Side-chain replacements in a minibinder against the Azotobacter vinelandii USG-1 protein homolog

The target was the USG-1 protein homolog (usg): MSPAIDIAIVGATGTVGAAIVEILEERDFPVGQLHLLASPASAGKSVSFKGRNLRVKSIEAFDFAQVRLVFFAAGQAVTRQYASQARAAGCMLVDLSGALPLQQAPRVVAEVNPQVLEKLEAPCQVTSPASQVVALALALAPLRPLVRWRHLGVTACLPVSSLGREGVAELARQTTELLNGRPPKPRFFDRQIAFNLLGRVGDSDTAGHTGLERRLVEESRQVLDAPELKISVTCLMAPVFFGDSLSLAVQASQAIDPSAVRAALERAPGLELIEPDDCPTVIGDAVGQDVAYVGRVRTGVDDACELDLWIASDNVRKGSALNAVQLAELLIKQGR

The starting design was a 97-residue minibinder: SEDQVLELFYRALRIWFIAFRLMRQGDKEGAIKKLEEAKKIFEEIKRLNPDDPEIKELVKKIDELIEEVKRGDPNALEKVEELLTELFELIYELMES

Computed backbone of the complex, before any changes:
Amino acid sequence: MSPAIDIAIVGATGTVGAAIVEILEERDFPVGQLHLLASPASAGKSVSFKGRNLRVKSIEAFDFAQVRLVFFAAGQAVTRQYASQARAAGCMLVDLSGALPLQQAPRVVAEVNPQVLEKLEAPCQVTSPASQVVALALALAPLRPLVRWRHLGVTACLPVSSLGREGVAELARQTTELLNGRPPKPRFFDRQIAFNLLGRVGDSDTAGHTGLERRLVEESRQVLDAPELKISVTCLMAPVFFGDSLSLAVQASQAIDPSAVRAALERAPGLELIEPDDCPTVIGDAVGQDVAYVGRVRTGVDDACELDLWIASDNVRKGSALNAVQLAELLIKQGR
Amino acid sequence: SEDQVLELFYRALRIWFIAFRLMRQGDKEGAIKKLEEAKKIFEEIKRLNPDDPEIKELVKKIDELIEEVKRGDPNALEKVEELLTELFELIYELMES
């Protein structure tokens, strides 16, 4: 039985932070004192944990010397502002924002590259990667022994919940406005998202890539231990409330055996392979689940060296909060 | 407050998607558990809006839906689907006022 550990959750009132609290309870994580931190505007709210009501505190006044482990489940700016204080106090950090450099806080997916945690110097800093990277790594890591990869093409269809509660509310509001015969008035998005697709998530740099697209490239290379893999990414916002959907196209240097691929996917941890004549969906399969779902596994129309597949995954649970808690479980199992 | 409405809506909608899947999978006990969680959220909305007859009716409908699921009513799945429309109408009403 692992000794109890004192924990802080930064961003505890956000969608991912709330999911971390829920998962810590569900998995009976050995929590000592649990400190829930948020902005001063959110301070004072109550959150239930194991039958007790915990009060959310302002992060500004918090002394990180009180805890051994910190989850950073807020935005990148918050991680940049407070991570040095937490590290200086000796805390282990699990960052979900991606603000920390890849070399300082490596990206880890619990089922894919957990051995990376064994090499970290105390106090350990680790990042749970973007939810789309968690999903694609779960599907692609089992395939590494089968083929030598040349290129990975990714189209990631993001749900509005990736932008938090406000994104969810705006999709619902615009849908209602349109069904009532009113023009939608965008408040959170800069245009209509209901019944639409937005082919870009976030601002582009001078080369035309978004920060998220660059993040997916960098994190996928690290998690898959494939520093020379060429990766093409398009992230789009879909009019979907919950769940990431990904189209993956893998180019290999040799012909791919689909039956060997399906066999590897069947055994893969954290992954569920859908029946060959079906396709996973976020609504029908992934939301609320602890695994990612893969299907539509097939070689290219004209190319036996191409592999195409589809993934559905819960962006808030498996893609974010659950992976982060699993990293914490691995760290305390190592006696850290 | 607007933050409370957004939180309650987010939670209710996420639970709805999970309950809907469990119903389609035939996991009756799992679906009942999720619908009971949703009922707690609707009771909180009702507490914040005690004089709203539409919110009172919504709370009554989720009680009826839970009982229909328990007894295996063949129309229960359609009623879970209709709950989504009611959630959208609720958030529209609350944010408009």
């Amino acid at each position: 039985m692992s000794p109890a550990i004192d924990i802080a959750i930064v961003g505890a009132t956000g969608t991912v932070g709330a999911a971390i609290v829920e998962i810590l309870e569900e998995r009976d994580f050995p929590v000592g004192q649990l400190h829930l931190l948020a902005s001063p505007a959110s301070a004072g709210k109550s959150v239930s944990f194991k039958g007790r009501n915990l009060r959310v505190k302002s992060i500004e006044a918090f002394d990180f010397a009180q805890v051994r482990l910190v989850f950073f489940a807020a935005g990148q700016a918050v991680t940049r502002q407070y991570a040095s204080q937490a590290r200086a106090a000796g805390c282990m950090l699990v960052d979900l924002s991606g603000a920390l450099p890849l070399q300082q806080a490596p990206r880890v997916v619990a089922e894919v590259n957990p051995q990376v945690l064994e090499k970290l110097e105390a106090p350990c800093q680790v990042t749970s990667p973007a939810s789309q990277v968690v999903a694609l790594a779960l599907a692609l890591a089992p395939l590494r022994p089968l083929v030598r990869w040349r290129h990975l093409g990714v189209t990631a269809c993001l749900p509005v919940s990736s932008l938090g509660r406000e994104g969810v509310a705006e999709l619902a509001r615009q849908t209602t406005e349109l069904l009532n015969g009113r023009p939608p008035k965008p408040r959170f998005f800069d245009r209509q998202i209901a019944f639409n697709l937005l082919g870009r998530v976030g601002d582009s740099d001078t080369a035309g890539h978004t920060g998220l697209e660059r993040r997916l490239v960098e994190e996928s290379r690290q998690v898959l231990d494939a520093p020379e893999l060429k990766i093409s990414v398009t992230c789009l916002m879909a009019p979907v409330f919950f769940g990431d959907s990904l189209s993956l196209a893998v180019q290999a240097s040799q012909a791919i055996d689909p039956s060997a691929v399906r066999a590897a996917l069947e055994r893969a941890p954290g992954l569920e392979l859908i029946e060959p004549d079906d396709c996973p969906t976020v609504i029908g399969d992934a939301v609320g689940q602890d695994v990612a779902y893969v299907g539509r596994v097939r070689t290219g129309v004209d190319d036996a060296c191409e592999l195409d597949l589809w993934i559905a995954s819960d962006n808030v649970r498996k893609g974010s909060a659950l992976n982060a808690v699993q990293l914490a479980e691995l760290l305390i199992k190592q006696g850290r | 407050s607007e933050d409370q409405v957004l939180e309650l809506f987010y939670r209710a909608l996420r639970i709805w998607f999970i309950a809907f899947r469990l119903m389609r999978q035939g996991d009756k006990e799992g679906a009942i558990k999720k619908l009971e969680e949703a009922k707690k959220i609707f009771e909180e909305i009702k507490r914040l809006n005690p004089d709203d007859p539409e919110i009172k009716e919504l709370v009554k409908k989720i009680d009826e839906l839970i009982e229909e699921v328990k007894r295996g009513d063949p129309n229960a799945l359609e009623k879970v689907e209709e709950l989504l429309t009611e959630l959208f109408e609720l958030i529209y009403e609350l944010m408009e006022s």

The site comprised a helical stretch of the target from Arg165 to Glu177 and nearby loops bearing Thr15, Phe241, Phe242, Ile283 to Gln289, and Asp314. The binder met it with its first and fourth helices. All structures were computer models, and the effects on binding were predicted from them rather than measured. Each variant was made from, and compared with, the best design so far, the incumbent.

The first variant changed binder Leu6 to Met, Asn49 to Asp and Leu90 to Ile. Leu6, in helix 1, lay against target Arg165 and Glu166, while loop residue Asn49 and helix 4 residue Leu90 made no lasting contact. The predicted verdict was slightly detrimental, and the starting design stayed. Met6 additionally reached target Ala169, but binder Phe17 lost target Ile283, binder Phe88 lost target Thr175, and binder Glu37 approached the like-charged target Glu22. Those shifts may have outweighed the gain, though no single replacement could be blamed.

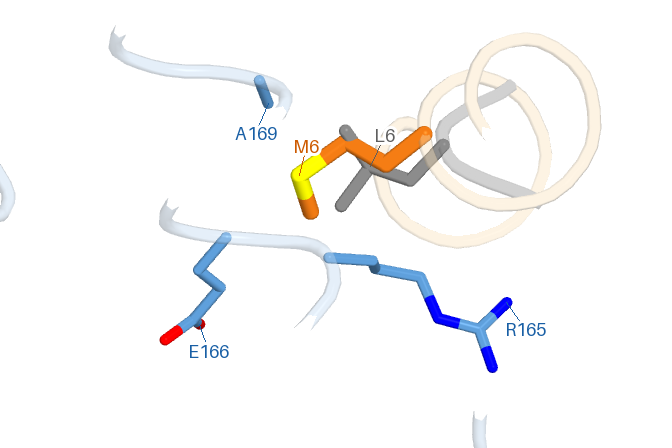
Leu6 to Met, with the old side chain gray, the new one orange, and target Arg165, Glu166 and Ala169 blue. Throughout, dashed lines are the polar contacts of just the one model drawn; the discussion ignores those that don't recur across predictions.

Next came binder Val5 to Leu, at a helix 1 position outside the interface. With Leu in place, the target was predicted to be engaged about as well as by the incumbent, which was retained. Leu5 found no partner either, and elsewhere a gained salt bridge accompanied a lost packing contact.

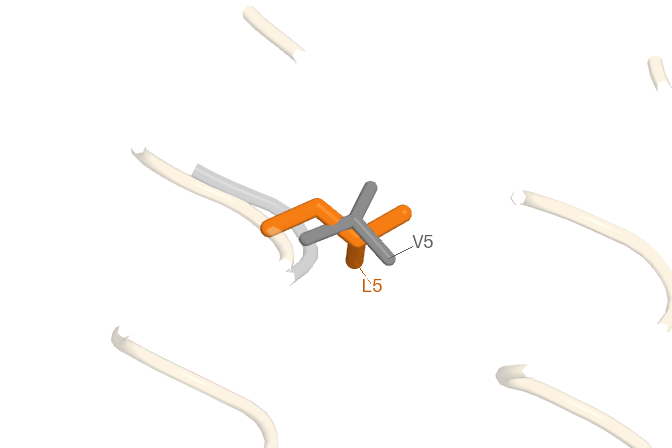
Val5 to Leu, with no target residue near enough to draw.

Binder Arg24 to Asp, Phe88 to Tyr and Tyr92 to His were tried together. Arg24, in helix 1, had no regular partner. In helix 4, Phe88 rested on target Ala172, Thr175 and Phe241, and Tyr92 touched target Thr176 and hydrogen-bonded to Arg182. Following these replacements, the target was expected to be bound far worse, and they were dropped. The binder could not be placed reliably. Burying a hydroxyl at 88 or shortening the reach of 92 might have been costly, but neither was tested alone.

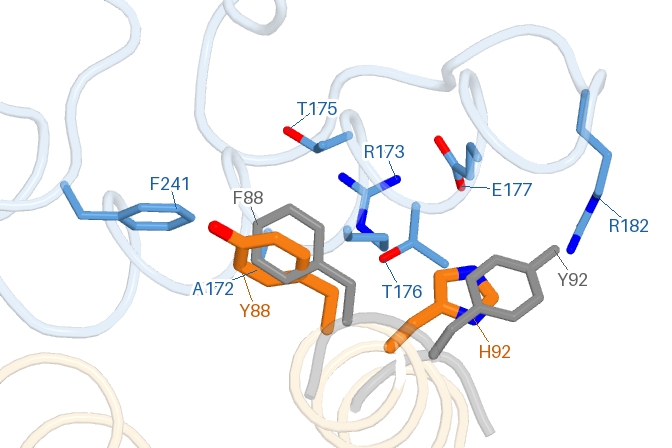
Tyr92 to His and Phe88 to Tyr, near target Ala172, Thr175, Thr176, Arg182 and Phe241.

Another variant paired binder Asp51 to Ser, in a loop off the interface, with Ile91 to Phe in helix 4, where Ile only grazed target Ala172. In short, better binding was predicted, and this became the incumbent. Phe91 lay across target Ala169 and Ala172, while Ser51 stayed out of contact. Two alanines a turn apart offer a flat nonpolar patch suited to a ring, a plausible explanation, although the replacements were not separated.

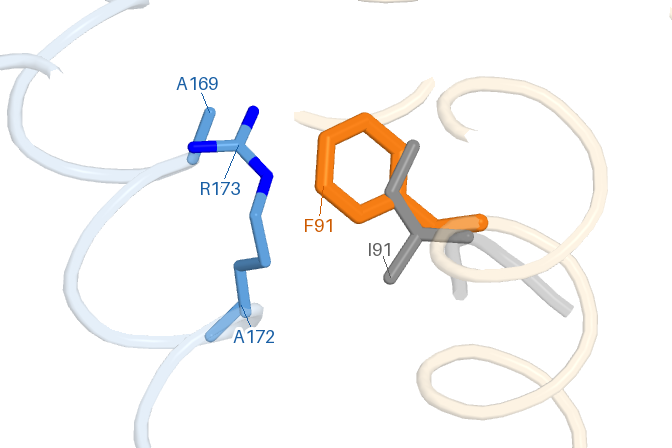
Ile91 to Phe, beside target Ala169, Ala172 and Arg173.

Binder Ala12 to Phe enlarged a helix 1 residue that had no stable target contact. Predicted binding resembled that of the incumbent, so Ala stayed. The new ring did not engage the target. Binder Tyr92 gained a hydrogen bond to target Glu177 while binder Phe91 left both alanines, perhaps an even trade.

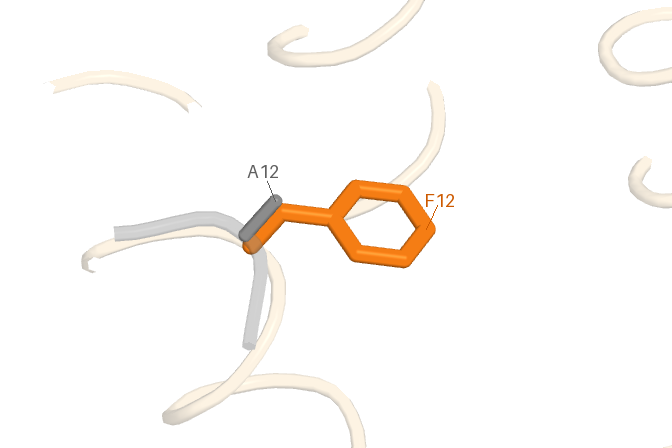
Ala12 to Phe, with no target residue within drawing range.

Binder Arg14 to Phe replaced a helix 1 side chain that leaned on target Phe242 and formed a salt bridge with Asp314. The computed verdict was strongly detrimental, and Arg was kept. No dependable binding arrangement emerged. Arginine offers both a nonpolar stem and a charged tip, and a ring presumably could not make up for the lost pairing with the aspartate.

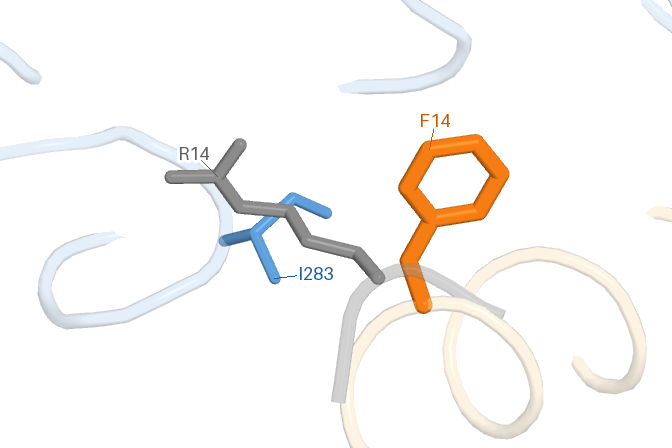
Arg14 to Phe, with the old binder superimposed on the new pose and target Ile283 drawn.

The following variant combined binder Leu6 to Met, Arg24 to Met and Met95 to Glu. In the incumbent, Leu6 touched only target Arg165, Arg24 had no partner, and Met95, in helix 4, brushed target Arg173. With these in place, the target was engaged better in the prediction, and the variant became the incumbent. Met6 spanned target Arg165, Glu166 and Ala169, Glu95 formed a salt bridge with target Arg173, and Met24 remained free. Either gain could have helped, though Met6 had made the same contacts in the slightly worse first variant, so context probably mattered.

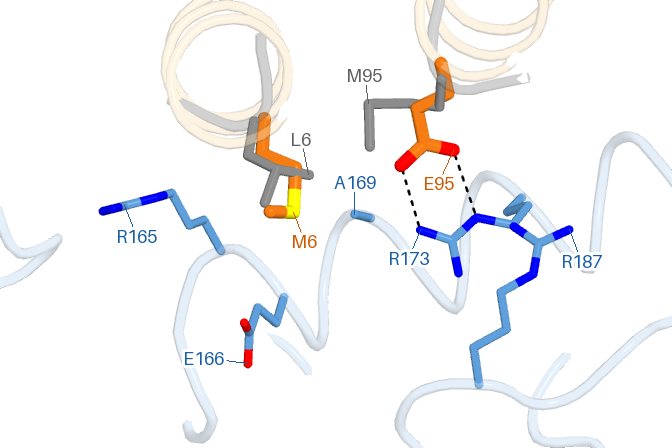
Leu6 to Met and Met95 to Glu, with target Arg165, Glu166, Ala169, Arg173 and Arg187.

Binder Glu7 to Met was then coupled with Glu95 to Met. Glu7, in helix 1, scarcely reached target Arg165, and Glu95 held the bridge to target Arg173. After both replacements, the target was expected to be bound about equally well, and the incumbent stood. Met7 settled against target Thr15 and Arg165, but the bridge at 95 disappeared. Binder Glu96 paired with target Arg187 while nearing the like-charged Glu177, so gains and losses may have balanced.

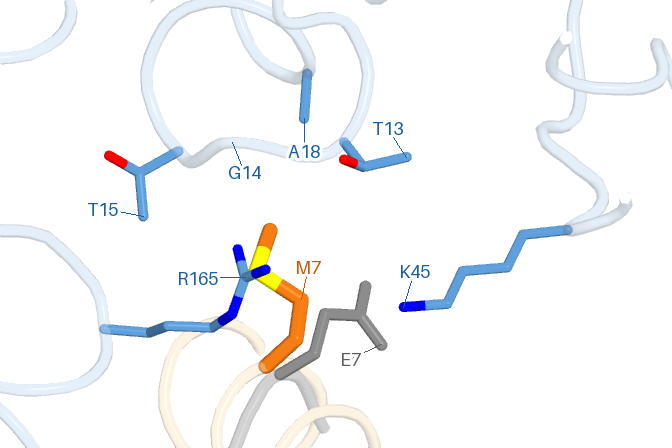
Glu7 to Met, near target Thr15, Lys45 and Arg165.

Binder Glu7 to Met was also tried alone, again replacing a marginal contact with target Arg165. The prediction, briefly, was no real change in binding, and it was not adopted. Met7 again met target Thr15 and Arg165, and binder Arg21 reached target Ile283, but binder Phe88 and Phe91 both lost target Ala172. Closer packing by helix 1 was perhaps offset along helix 4.

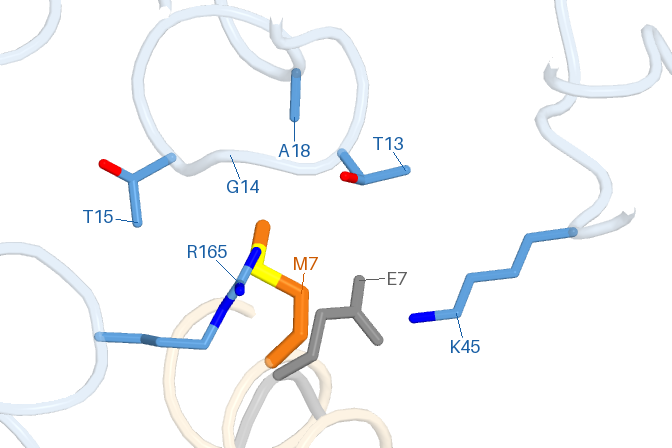
Glu7 to Met, with target Thr13, Gly14, Thr15, Ala18, Lys45 and Arg165.

Binder Leu90 to Ile, off the interface, came next with Glu95 to Met, at the partner of target Arg173. Modelled binding matched that of the incumbent, which remained. Ile90 made no contact, Met95 only skimmed the arginine, and binder Glu96 again paired with target Arg187. The bridge from 95 thus seemed dispensable, possibly because its neighbour compensated.

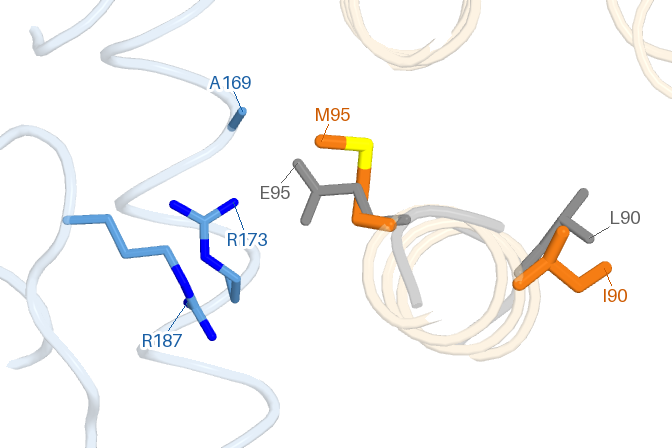
Glu95 to Met and Leu90 to Ile, with target Ala169, Arg173 and Arg187.

A broader variant changed binder Gln4 to Glu, Glu7 to Met, Met24 to Arg, Asp52 to Asn and Glu95 to Met. Gln4 and Met24 in helix 1 and Asp52 in a loop lacked partners, Glu7 grazed target Arg165, and Glu95 bridged to target Arg173. The set was predicted to be inconsequential and was left behind. Met7 packed as before, Arg24 brushed target Gly284, and binder Arg21 hydrogen-bonded to the backbone of target Asp285. The bridge from 95 again gave way to one from 96. The contacts did not explain why these additions brought no benefit.

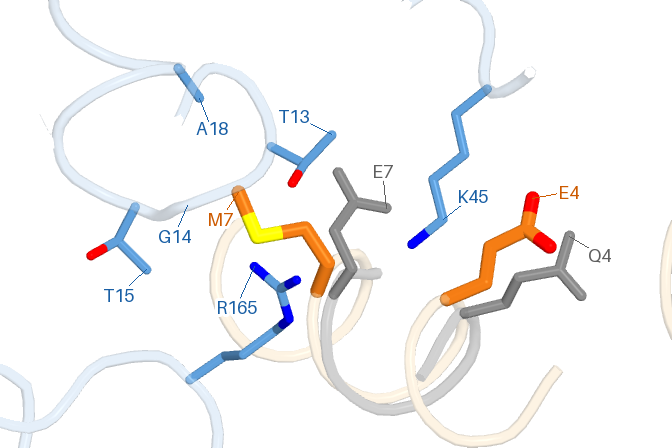
Glu7 to Met and Gln4 to Glu, near target Thr15, Lys45 and Arg165.

Binder Glu7 to Met, Met24 to Arg and Leu90 to Ile followed; of the old residues, only Glu7 reached the target, faintly, at Arg165. With all three in place, predicted engagement was about level with the incumbent, which stayed. Met7 lay on target Thr15 and Arg165, and Arg24 skimmed target Ile283 and Gly284, apparently too little to matter.

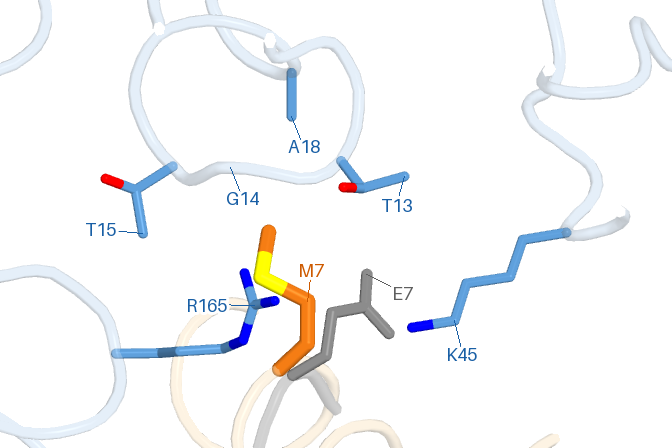
Glu7 to Met, beside target Thr15, Ala18 and Arg165.

Binder Glu7 to Met, Asp52 to Asn, Leu90 to Ile and Glu95 to Met were then combined. Only Glu7, lightly at target Arg165, and Glu95, bridged to target Arg173, had been in contact. Following these replacements, the target was expected to be bound slightly better, giving a new incumbent. Met7 covered target Thr15 and Arg165, Met95 hardly touched target Arg173, and the other two stayed clear. Each replacement had already appeared in a neutral variant, and the contacts did not account for this small gain.

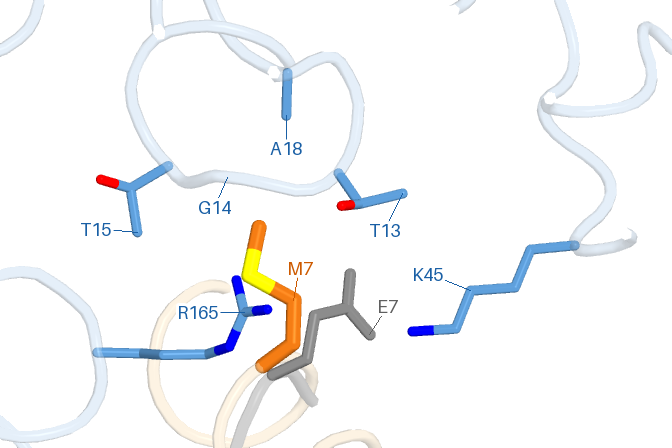
Glu7 to Met, among target Gly14, Thr15, Lys45 and Arg165.

Binder Phe9 to Tyr added a hydroxyl to a helix 1 ring seated on target Val168 and Ala172. Put briefly, worse binding was predicted, and Phe was kept. Tyr9 held the alanine but lost the valine, suggesting that a polar tip fitted this nonpolar patch poorly. Elsewhere, a new salt bridge came with close approaches between like charges.

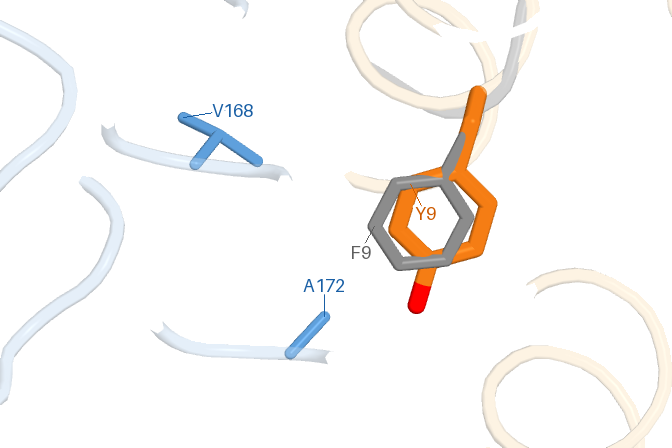
Phe9 to Tyr, with target Val168 and Ala172.

The best design overall carried Met6, Met7, Met24, Ser51, Asn52, Ile90 and Phe91. It was predicted to bind far better than the start, with a confidently modelled interface, and had this sequence: SEDQVMMLFYRALRIWFIAFRLMMQGDKEGAIKKLEEAKKIFEEIKRLNPSNPEIKELVKKIDELIEEVKRGDPNALEKVEELLTELFEIFYELMES

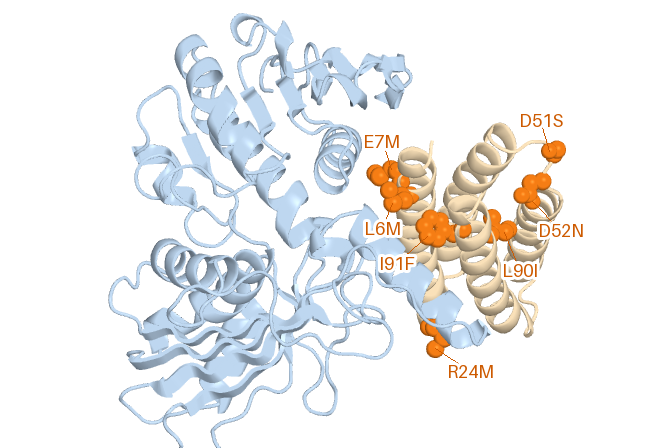
The final complex, with the target pale blue, the binder pale orange, and side chains that differ from the start as orange spheres.

The predictions favored a largely nonpolar face on helix 1, with Phe9 on target Val168 and Ala172, Tyr10, Leu13 and Phe17 around target Phe241 and Phe242, and Ile18 on target Val287 and Gly288. Polar residues completed it: Asp3 paired with target Lys45 and Arg165, Arg14 paired with target Asp314, and Arg21 and Gln25 hydrogen-bonded to the target backbone at Val287 and Gly284, respectively. Flexible methionines at 6 and 7 fitted around target Arg165, though they featured in gains only alongside other replacements.

On helix 4 the predictions favored aromatic side chains, with Phe88 against target Ala172, Thr175 and Phe241, Phe91 over target Ala169 and Ala172, and Tyr92 hydrogen-bonded to target Arg182. An acid at binder position 95 appeared optional, and extra bulk at 5 or 12 added nothing. The changes to avoid, as modelled, were Phe in place of Arg14, a hydroxyl on Phe9, and the combination of Asp24, Tyr88 and His92.